# Mutating a nanobody against 7,8-dihydroneopterin aldolase

The target was 7,8-dihydroneopterin aldolase from Bacteroidota: MKTTVSIKGAEFHSYHGYYEEERKAGNQFIIDAEVELKTFDSGDDNIHDTVNYEQIYNVCKEEMNNTQKLLETVVFNIINRFKNDLNNVSGGKVKLEKIGPQLGGKVGKAIVEMEF

The starting binder was a nanobody: QVQLVESGGGLVQAGGSLRLSCAASGFTLSTANNAWYRQAPGKEREWVAAIYASNGYTRYADSVKGRFTISRDNAKNTVYLQMNSLKPEDTAVYYCNVLELLRGLRLKEYWGQGTQVTVSA

Here is the predicted structure of the unmutated complex.
Amino acid sequence: MKTTVSIKGAEFHSYHGYYEEERKAGNQFIIDAEVELKTFDSGDDNIHDTVNYEQIYNVCKEEMNNTQKLLETVVFNIINRFKNDLNNVSGGKVKLEKIGPQLGGKVGKAIVEMEF
Amino acid sequence: QVQLVESGGGLVQAGGSLRLSCAASGFTLSTANNAWYRQAPGKEREWVAAIYASNGYTRYADSVKGRFTISRDNAKNTVYLQMNSLKPEDTAVYYCNVLELLRGLRLKEYWGQGTQVTVSA
């Protein structure tokens, strides 16, 4: 049995962007994040070591306040924190959506998603 | 071939200081997130400190904040952990860790062999 803990639709106004103009004005972003927990053969008495929704959200919030040029860098850092900071994590997935990206044409969203 | 070599461990009295080094070869540390972990006897390995590739942002576990400092010397391709005000509970094997984002958005993780730190009362 695989157990996951997730947040979906977390909204941020943040300043990530390749172009300087983007980093000044900011953009709307949406994060979906989930972590996979280790199997139950690790024991039920470790409930204090399990991941909760607040921890996932706080990692995302903090990284969205740490301005980067590339969205994949943001997602990479969030994944790194899930691996560093959280106990009982065996994997996960993070999706970051940037609304209205500047790509030289009309595009609704730019999306980076990584699994680990 | 990627290698991480830790050094600087040893025996120290409580209240003392040590500086750990992690020298990297086979890749450039400034392109990867670097971290220190530790594992005490009978305990799970735990994260201690991290430094980001992208902007050098640093983070610390609550148990070491204010006492430990992570830093990176890009010219020497080396990450350091300055450990001050050491306590017996800091006794552990300390491991250097590197997480790299490769082309194609693939993650690669490397570990050092570890260096023993022992803090006597």

The site centred on a helical face of the target, where Phe76 lay among polar residues including Asn77, Asn80, Lys83 and Asn84. The binder's CDR3 loop covered target Phe76 and Met114, while CDR2 reached Glu63, Asn66 and Gln68. Residues are numbered sequentially along each chain, not by an antibody scheme. All structures and binding effects described here were computed, not measured.

## Round 1

Binder Asn55, hydrogen-bonded to target Asn66, was changed to Asp, and Leu99, against target Phe76, Asn80 and Lys83, to Phe. Together, the mutations were predicted to impair binding severely. No reliable pose emerged, leaving the cause unclear.

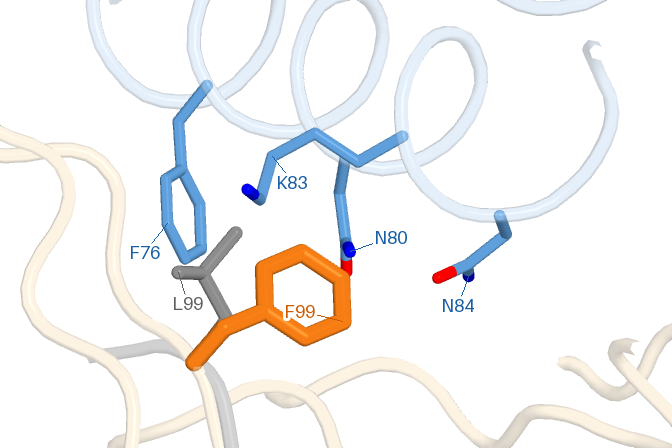
Leu99 to Phe is overlaid on the earlier pose near target Phe76, Asn80 and Lys83, with the old side chain gray, the new one orange and target residues blue. Dashes in these pictures mark polar contacts in a single prediction; some don't hold up in repeat predictions, and the text doesn't count them.

## Round 2

Binder Ala50, which grazed target Asn84, became Thr, and Ser54, hydrogen-bonded to target Gln68, became His. The modelled variant was likely a poorer binder than the starting design. Neither new residue kept a steady contact, and binder Asn33 and Trp47 lost their hold on target Asn80 and Asn84, respectively. The larger side chains may have displaced the binder.

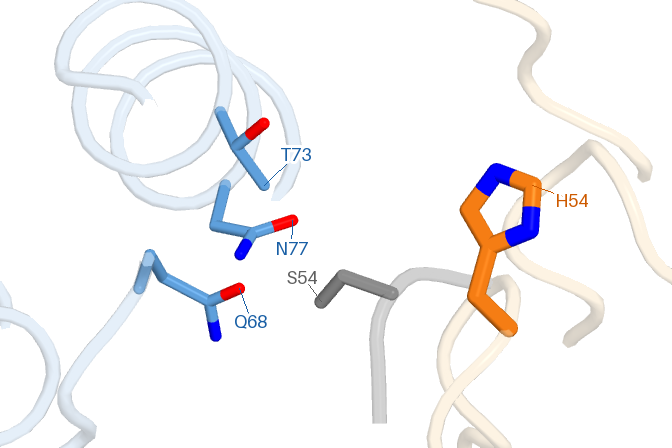
Ser54 to His is shown with target Gln68, Thr73 and Asn77.

## Round 3

Binder Asn55, the partner of target Asn66, became Phe, and Glu109, salt-bridged to target Lys83, became Gln. In the prediction, the pair appeared to compromise binding badly. The complex could not be placed with confidence. Phe has no side-chain hydrogen-bonding group and Gln no charge, so either loss could have mattered.

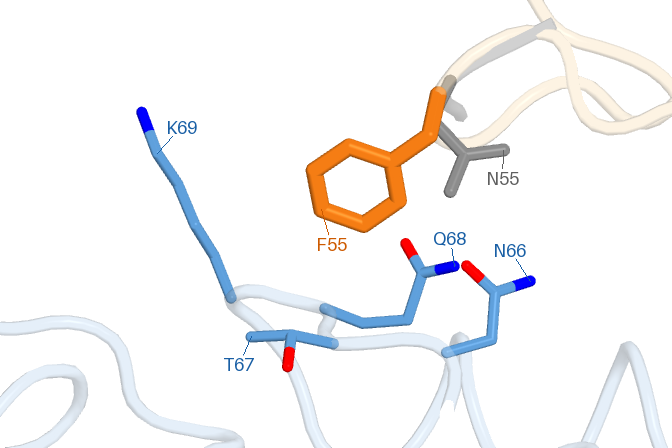
Asn55 to Phe is overlaid on the earlier pose near target Asn66 and Gln68.

## Round 4

The mutations were Tyr52 to Trp and Arg59 to Leu. Binder Tyr52 had hydrogen-bonded to target Glu63 and rested on Asn77; Arg59 had formed a salt bridge with target Asp85, close to the like-charged Arg81. The starting design held a large predicted advantage. The variant's pose was uncertain, and losing the salt bridge plausibly outweighed any relief from repulsion.

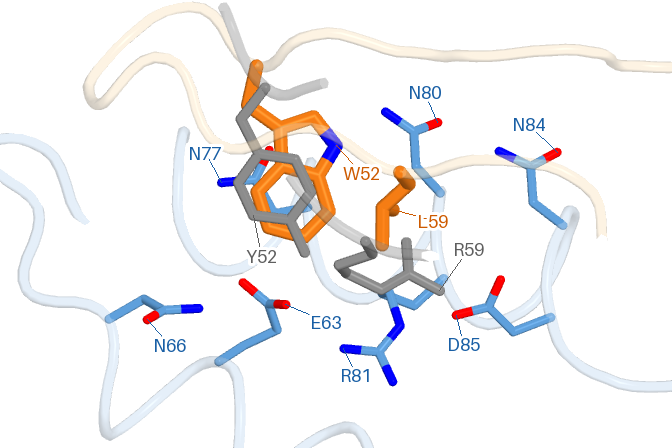
Tyr52 to Trp and Arg59 to Leu are shown with target Glu63, Asn77, Arg81 and Asp85.

## Round 5

Binder Leu99, against target Phe76, Asn80 and Lys83, became Tyr, and Leu101, against target Glu72, Phe76 and Met114, became Pro. These mutations were predicted to weaken binding greatly, and gave no dependable pose. Proline may have distorted CDR3, or the tyrosine hydroxyl may have fitted poorly.

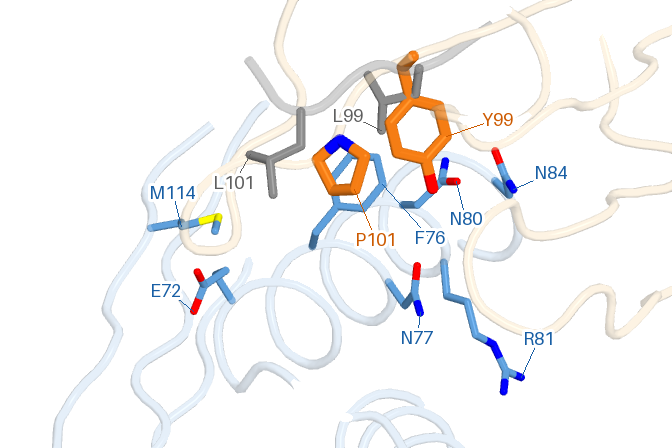
Leu99 to Tyr and Leu101 to Pro are overlaid on the earlier pose near target Phe76, Asn80 and Met114.

## Round 6

Binder Tyr52, touching target Glu63 and Asn77, became His, and Leu99, beside target Phe76, became Glu. The computed variant was likely a far poorer binder than the starting design. Its position was unresolved, but a charge against Phe76 would probably have been costly to bury.

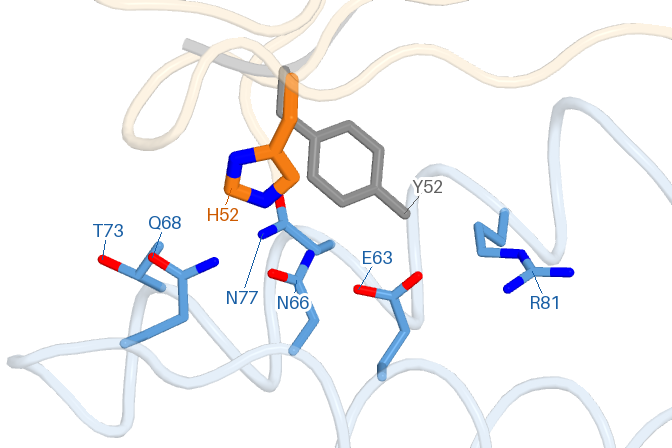
Tyr52 to His is overlaid on the earlier pose near target Glu63 and Asn77.

## Round 7

Binder Tyr57, which only brushed target Asn66, became Arg, and Leu99, against target Phe76, Asn80 and Lys83, became Phe. The pair appeared to boost predicted binding greatly, and this variant became the best design so far.

Arg57 formed a salt bridge with target Glu63 and lay against Asn66, although it also approached the positive Arg81. Phe99 kept the leucine's contacts and reached target Ile79, as did binder Leu107. Binder Tyr52 let go of target Glu63, and binder Asn55 lost its bond to Asn66. Charge pairing and fuller hydrophobic packing probably outweighed these losses, though the credit could not be divided. Phe99 had also appeared in round 1, so its accompanying mutation evidently mattered.

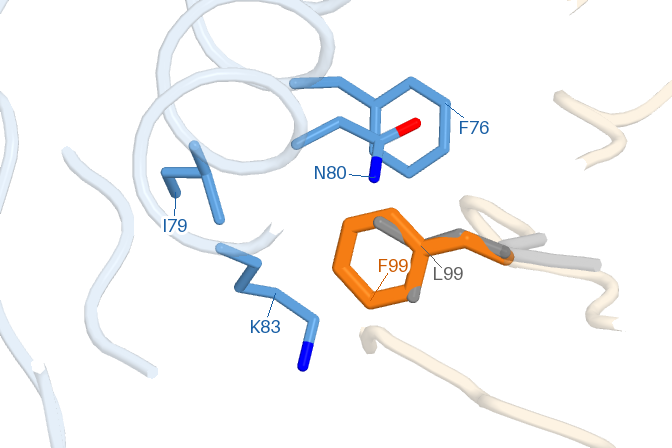
Leu99 to Phe is shown with target Phe76, Ile79, Asn80 and Lys83.

## Round 8

Binder Asn33, touching target Phe76 and hydrogen-bonded to Asn77 and Asn80, became Val; Ser54, bonded to target Gln68, became Thr. The predicted advantage lay heavily with the best design so far.

Thr54 kept its bond and added contact with target Thr73, while Val33 lay against target Phe76 and Asn80 without hydrogen bonding. Binder Tyr37 and Tyr52 gained contacts, and Leu105 left target Met114. Losing the amide's bonds at position 33 was a plausible cause.

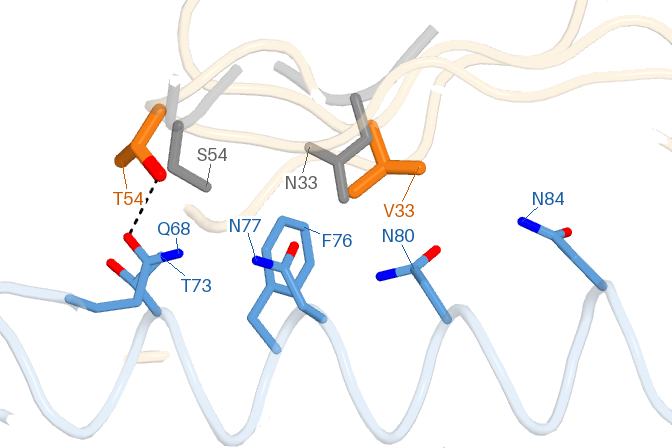
Asn33 to Val and Ser54 to Thr are shown with target Gln68, Thr73, Asn77 and Asn80.

## Round 9

Binder Phe99, against target Phe76, Ile79, Asn80 and Lys83, became Ile, and Leu101, against target Glu72, Phe76 and Met114, became Ala. The mutations were predicted to impair binding sharply. No trustworthy pose resulted; the smaller side chains probably left the hydrophobic patch underfilled.

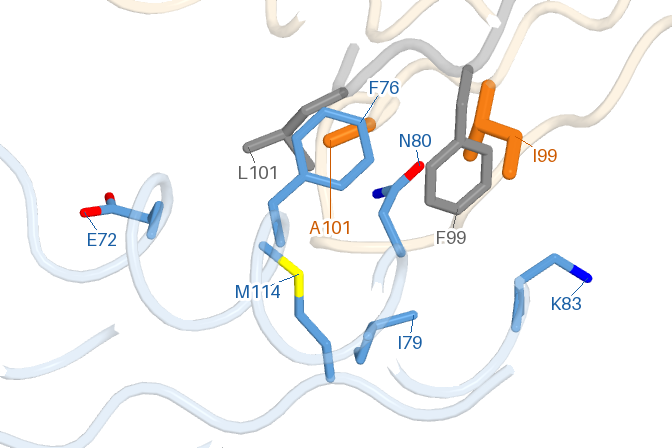
Phe99 to Ile and Leu101 to Ala are shown with target Phe76, Ile79 and Met114.

## Round 10

The mutations were Arg57 to Thr and Glu109 to Trp, at binder residues salt-bridged to target Glu63 and Lys83, respectively. As modelled, the variant was likely much weaker than the best design so far. Its placement was doubtful, perhaps because both charge pairs were gone.

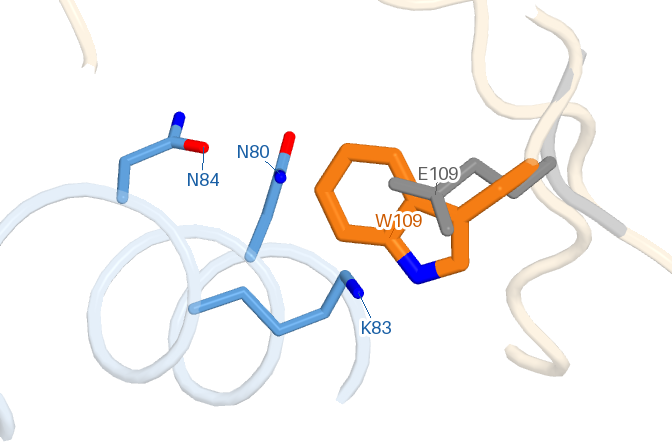
Glu109 to Trp is overlaid on the earlier pose near target Asn80, Lys83 and Asn84.

## Round 11

Binder Phe99 became Ile and Leu101 became Val; both had rested on target Phe76. The pair appeared to compromise predicted binding severely, with no settled pose. Hydrophobicity alone seemed insufficient, although Ile99, shared with round 9, could have explained both results.

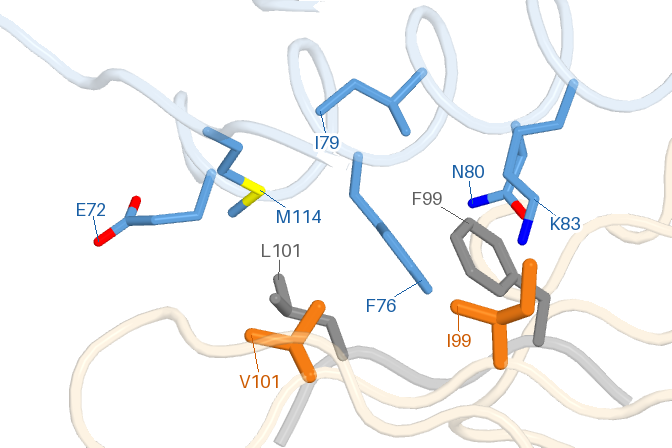
Phe99 to Ile and Leu101 to Val are shown with target Phe76, Ile79 and Met114.

## Round 12

Binder Ser54, bonded to target Gln68, became Asp, and Arg57, paired with target Glu63, became Pro. The best design so far had a wide predicted advantage. The variant lacked a credible pose. Proline could not form the salt bridge and may also have strained CDR2.

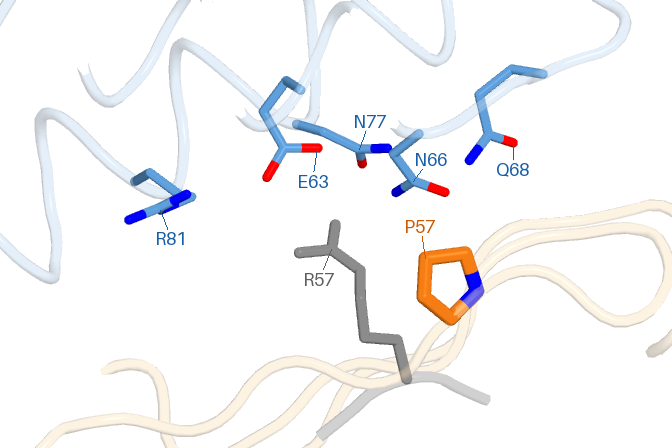
Arg57 to Pro is shown with target Glu63, Asn66 and Arg81.

## Round 13

Binder Glu100, which grazed target Phe76, became Pro, and Leu107, against target Phe76, Ile79 and Phe116, became Ile. These mutations were predicted to impair binding greatly, and left the pose undetermined. Both restrict the backbone, so CDR3 may have lost its fit.

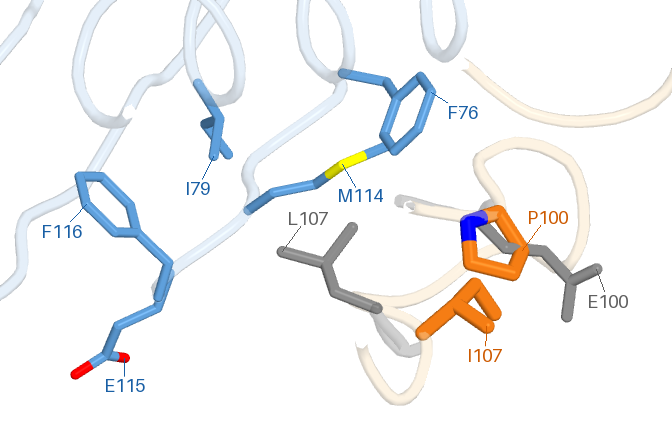
Leu107 to Ile and Glu100 to Pro are overlaid on the earlier pose near target Phe76, Ile79 and Phe116.

## Round 14

Binder Asn55, by then only skimming target Gln68, became Asp, and Leu105, against target Glu72 and Met114, became Asn. The modelled variant was likely a better binder, and it replaced the best design so far.

Asp55 restored the hydrogen bond to target Asn66, while Asn105 kept contact with target Met114 but not Glu72. The regained bond may have helped, though neither mutation was tested alone. Asp55 and Phe99 had fared badly together in round 1; the nearby binder Arg57 perhaps now offset the added negative charge.

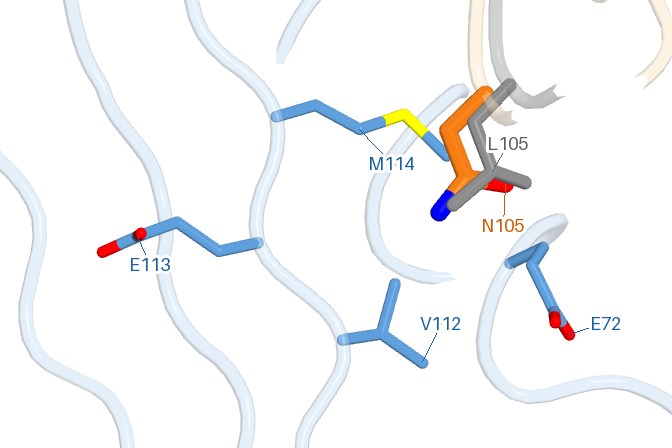
Leu105 to Asn is shown with target Glu72 and Met114.

## Round 15

Binder Tyr52, resting on target Asn77 and Asn80, became Ile, and Leu101, against target Glu72, Phe76 and Met114, became Met. The pair appeared to reduce predicted binding. Met101 kept the leucine's contacts, and Arg57 regained contact with target Asn66. However, Ile52 scarcely reached the asparagines, and binder Asn33 lost its bond to target Asn77, suggesting that the tyrosine had supported this polar cluster.

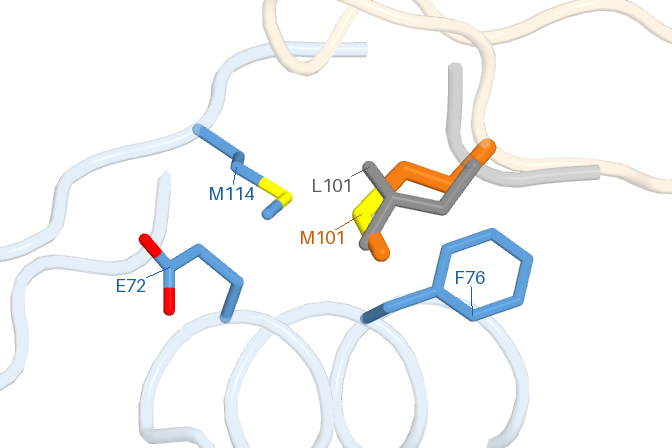
Leu101 to Met is shown with target Glu72, Phe76 and Met114.

## Round 16

Binder Thr28, which had no steady target contact, became Asp, and Arg57, salt-bridged to target Glu63, reverted to Tyr. The prediction strongly favored the best design so far. No reliable pose was found. As in round 1, Asp55 and Phe99 were present without Arg57, pointing to the arginine's importance, although Asp28 could also have contributed.

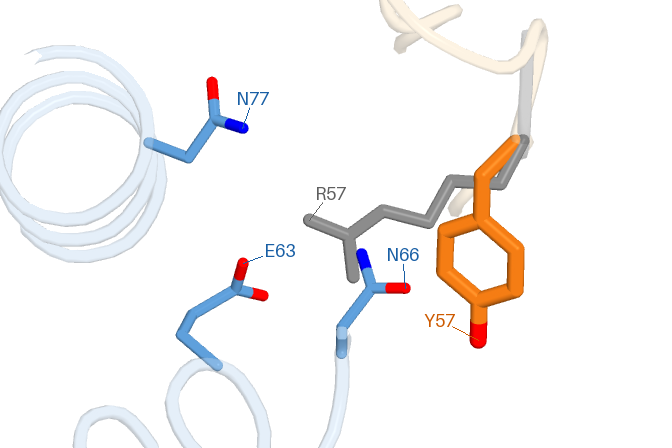
Arg57 to Tyr is overlaid on the earlier pose near target Glu63, Asn66 and Asn77.

## Round 17

Binder Tyr52, against target Asn77 and Asn80, became His, and Leu101, against target Glu72, Phe76 and Met114, became Tyr. The mutations were predicted to impair binding markedly, leaving the pose uncertain. Histidine may have covered too little surface, or tyrosine may have crowded the leucine's niche.

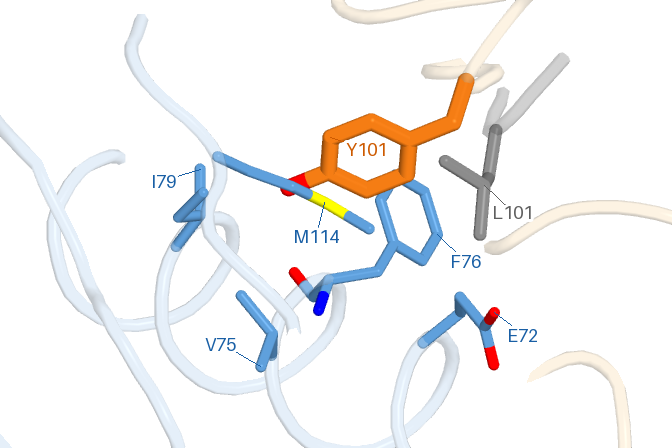
Leu101 to Tyr is overlaid on the earlier pose near target Glu72, Phe76 and Met114.

## Round 18

Binder Asn33, bonded to target Asn77 and Asn80, became Val, and Arg57, paired with target Glu63, became Gly. The computed variant was likely far weaker than the best design so far. It had no convincing pose, plausibly because both polar anchors had been removed.

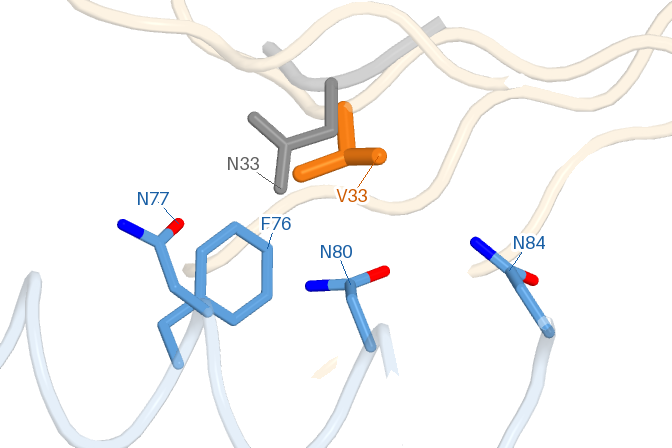
Asn33 to Val is shown with target Phe76, Asn77 and Asn80.

## Round 19

Binder Asn33, bonded to target Asn77 and Asn80, became Thr, and Phe99, against target Phe76 and Ile79, became Glu. The pair appeared to compromise predicted binding badly, and no firm pose emerged. Threonine may have been too short for those bonds, and glutamate probably suited the hydrophobic patch poorly.

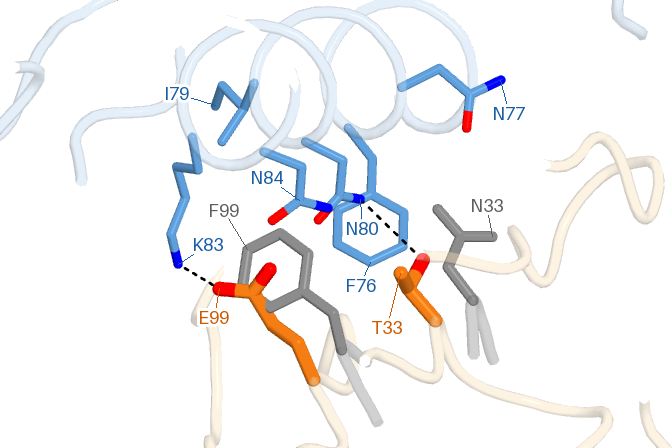
Phe99 to Glu and Asn33 to Thr are shown with target Phe76, Asn77, Ile79 and Asn80.

## What the predictions favored

The best design overall came from round 14: QVQLVESGGGLVQAGGSLRLSCAASGFTLSTANNAWYRQAPGKEREWVAAIYASDGRTRYADSVKGRFTISRDNAKNTVYLQMNSLKPEDTAVYYCNVFELLRGNRLKEYWGQGTQVTVSA

It carried Asn55 to Asp, Tyr57 to Arg, Leu99 to Phe and Leu105 to Asn. It was predicted to bind far better than the starting design, with a confidently modelled interface.

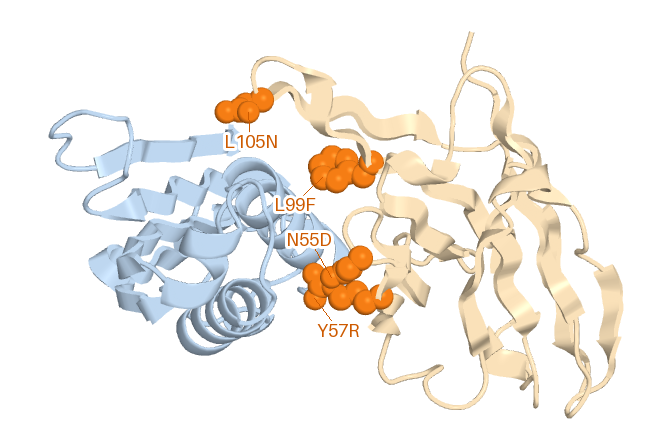
The final complex is shown with the target pale blue, the binder pale orange and the side chains that differ from the start as orange spheres.

The predictions favored covering target Phe76, Ile79, Met114 and Phe116 with well-fitted hydrophobic side chains: binder Phe99, Leu101 and Leu107. Position 105, at the edge, accepted polar Asn. Target Asn77 and Asn80 were best served by the amide of binder Asn33, the ring of Tyr52 and a small Ser54, which now bonded to Asn77. Binder Tyr37 and Trp47 met target Asn84.

Around this centre, the models favored complementary charges: binder Arg57 with target Glu63, Arg59 with Asp85, Glu109 with Lys83 and Glu44 with Lys38. Binder Asp55, bonded to target Asn66, was favored only alongside Arg57.

Because mutations came in pairs, individual effects remained inferences. Within that limit, the predictions argued against removing salt bridges, replacing binder Asn33 or Tyr52, putting proline in the contact loops, and placing charged or undersized side chains against target Phe76.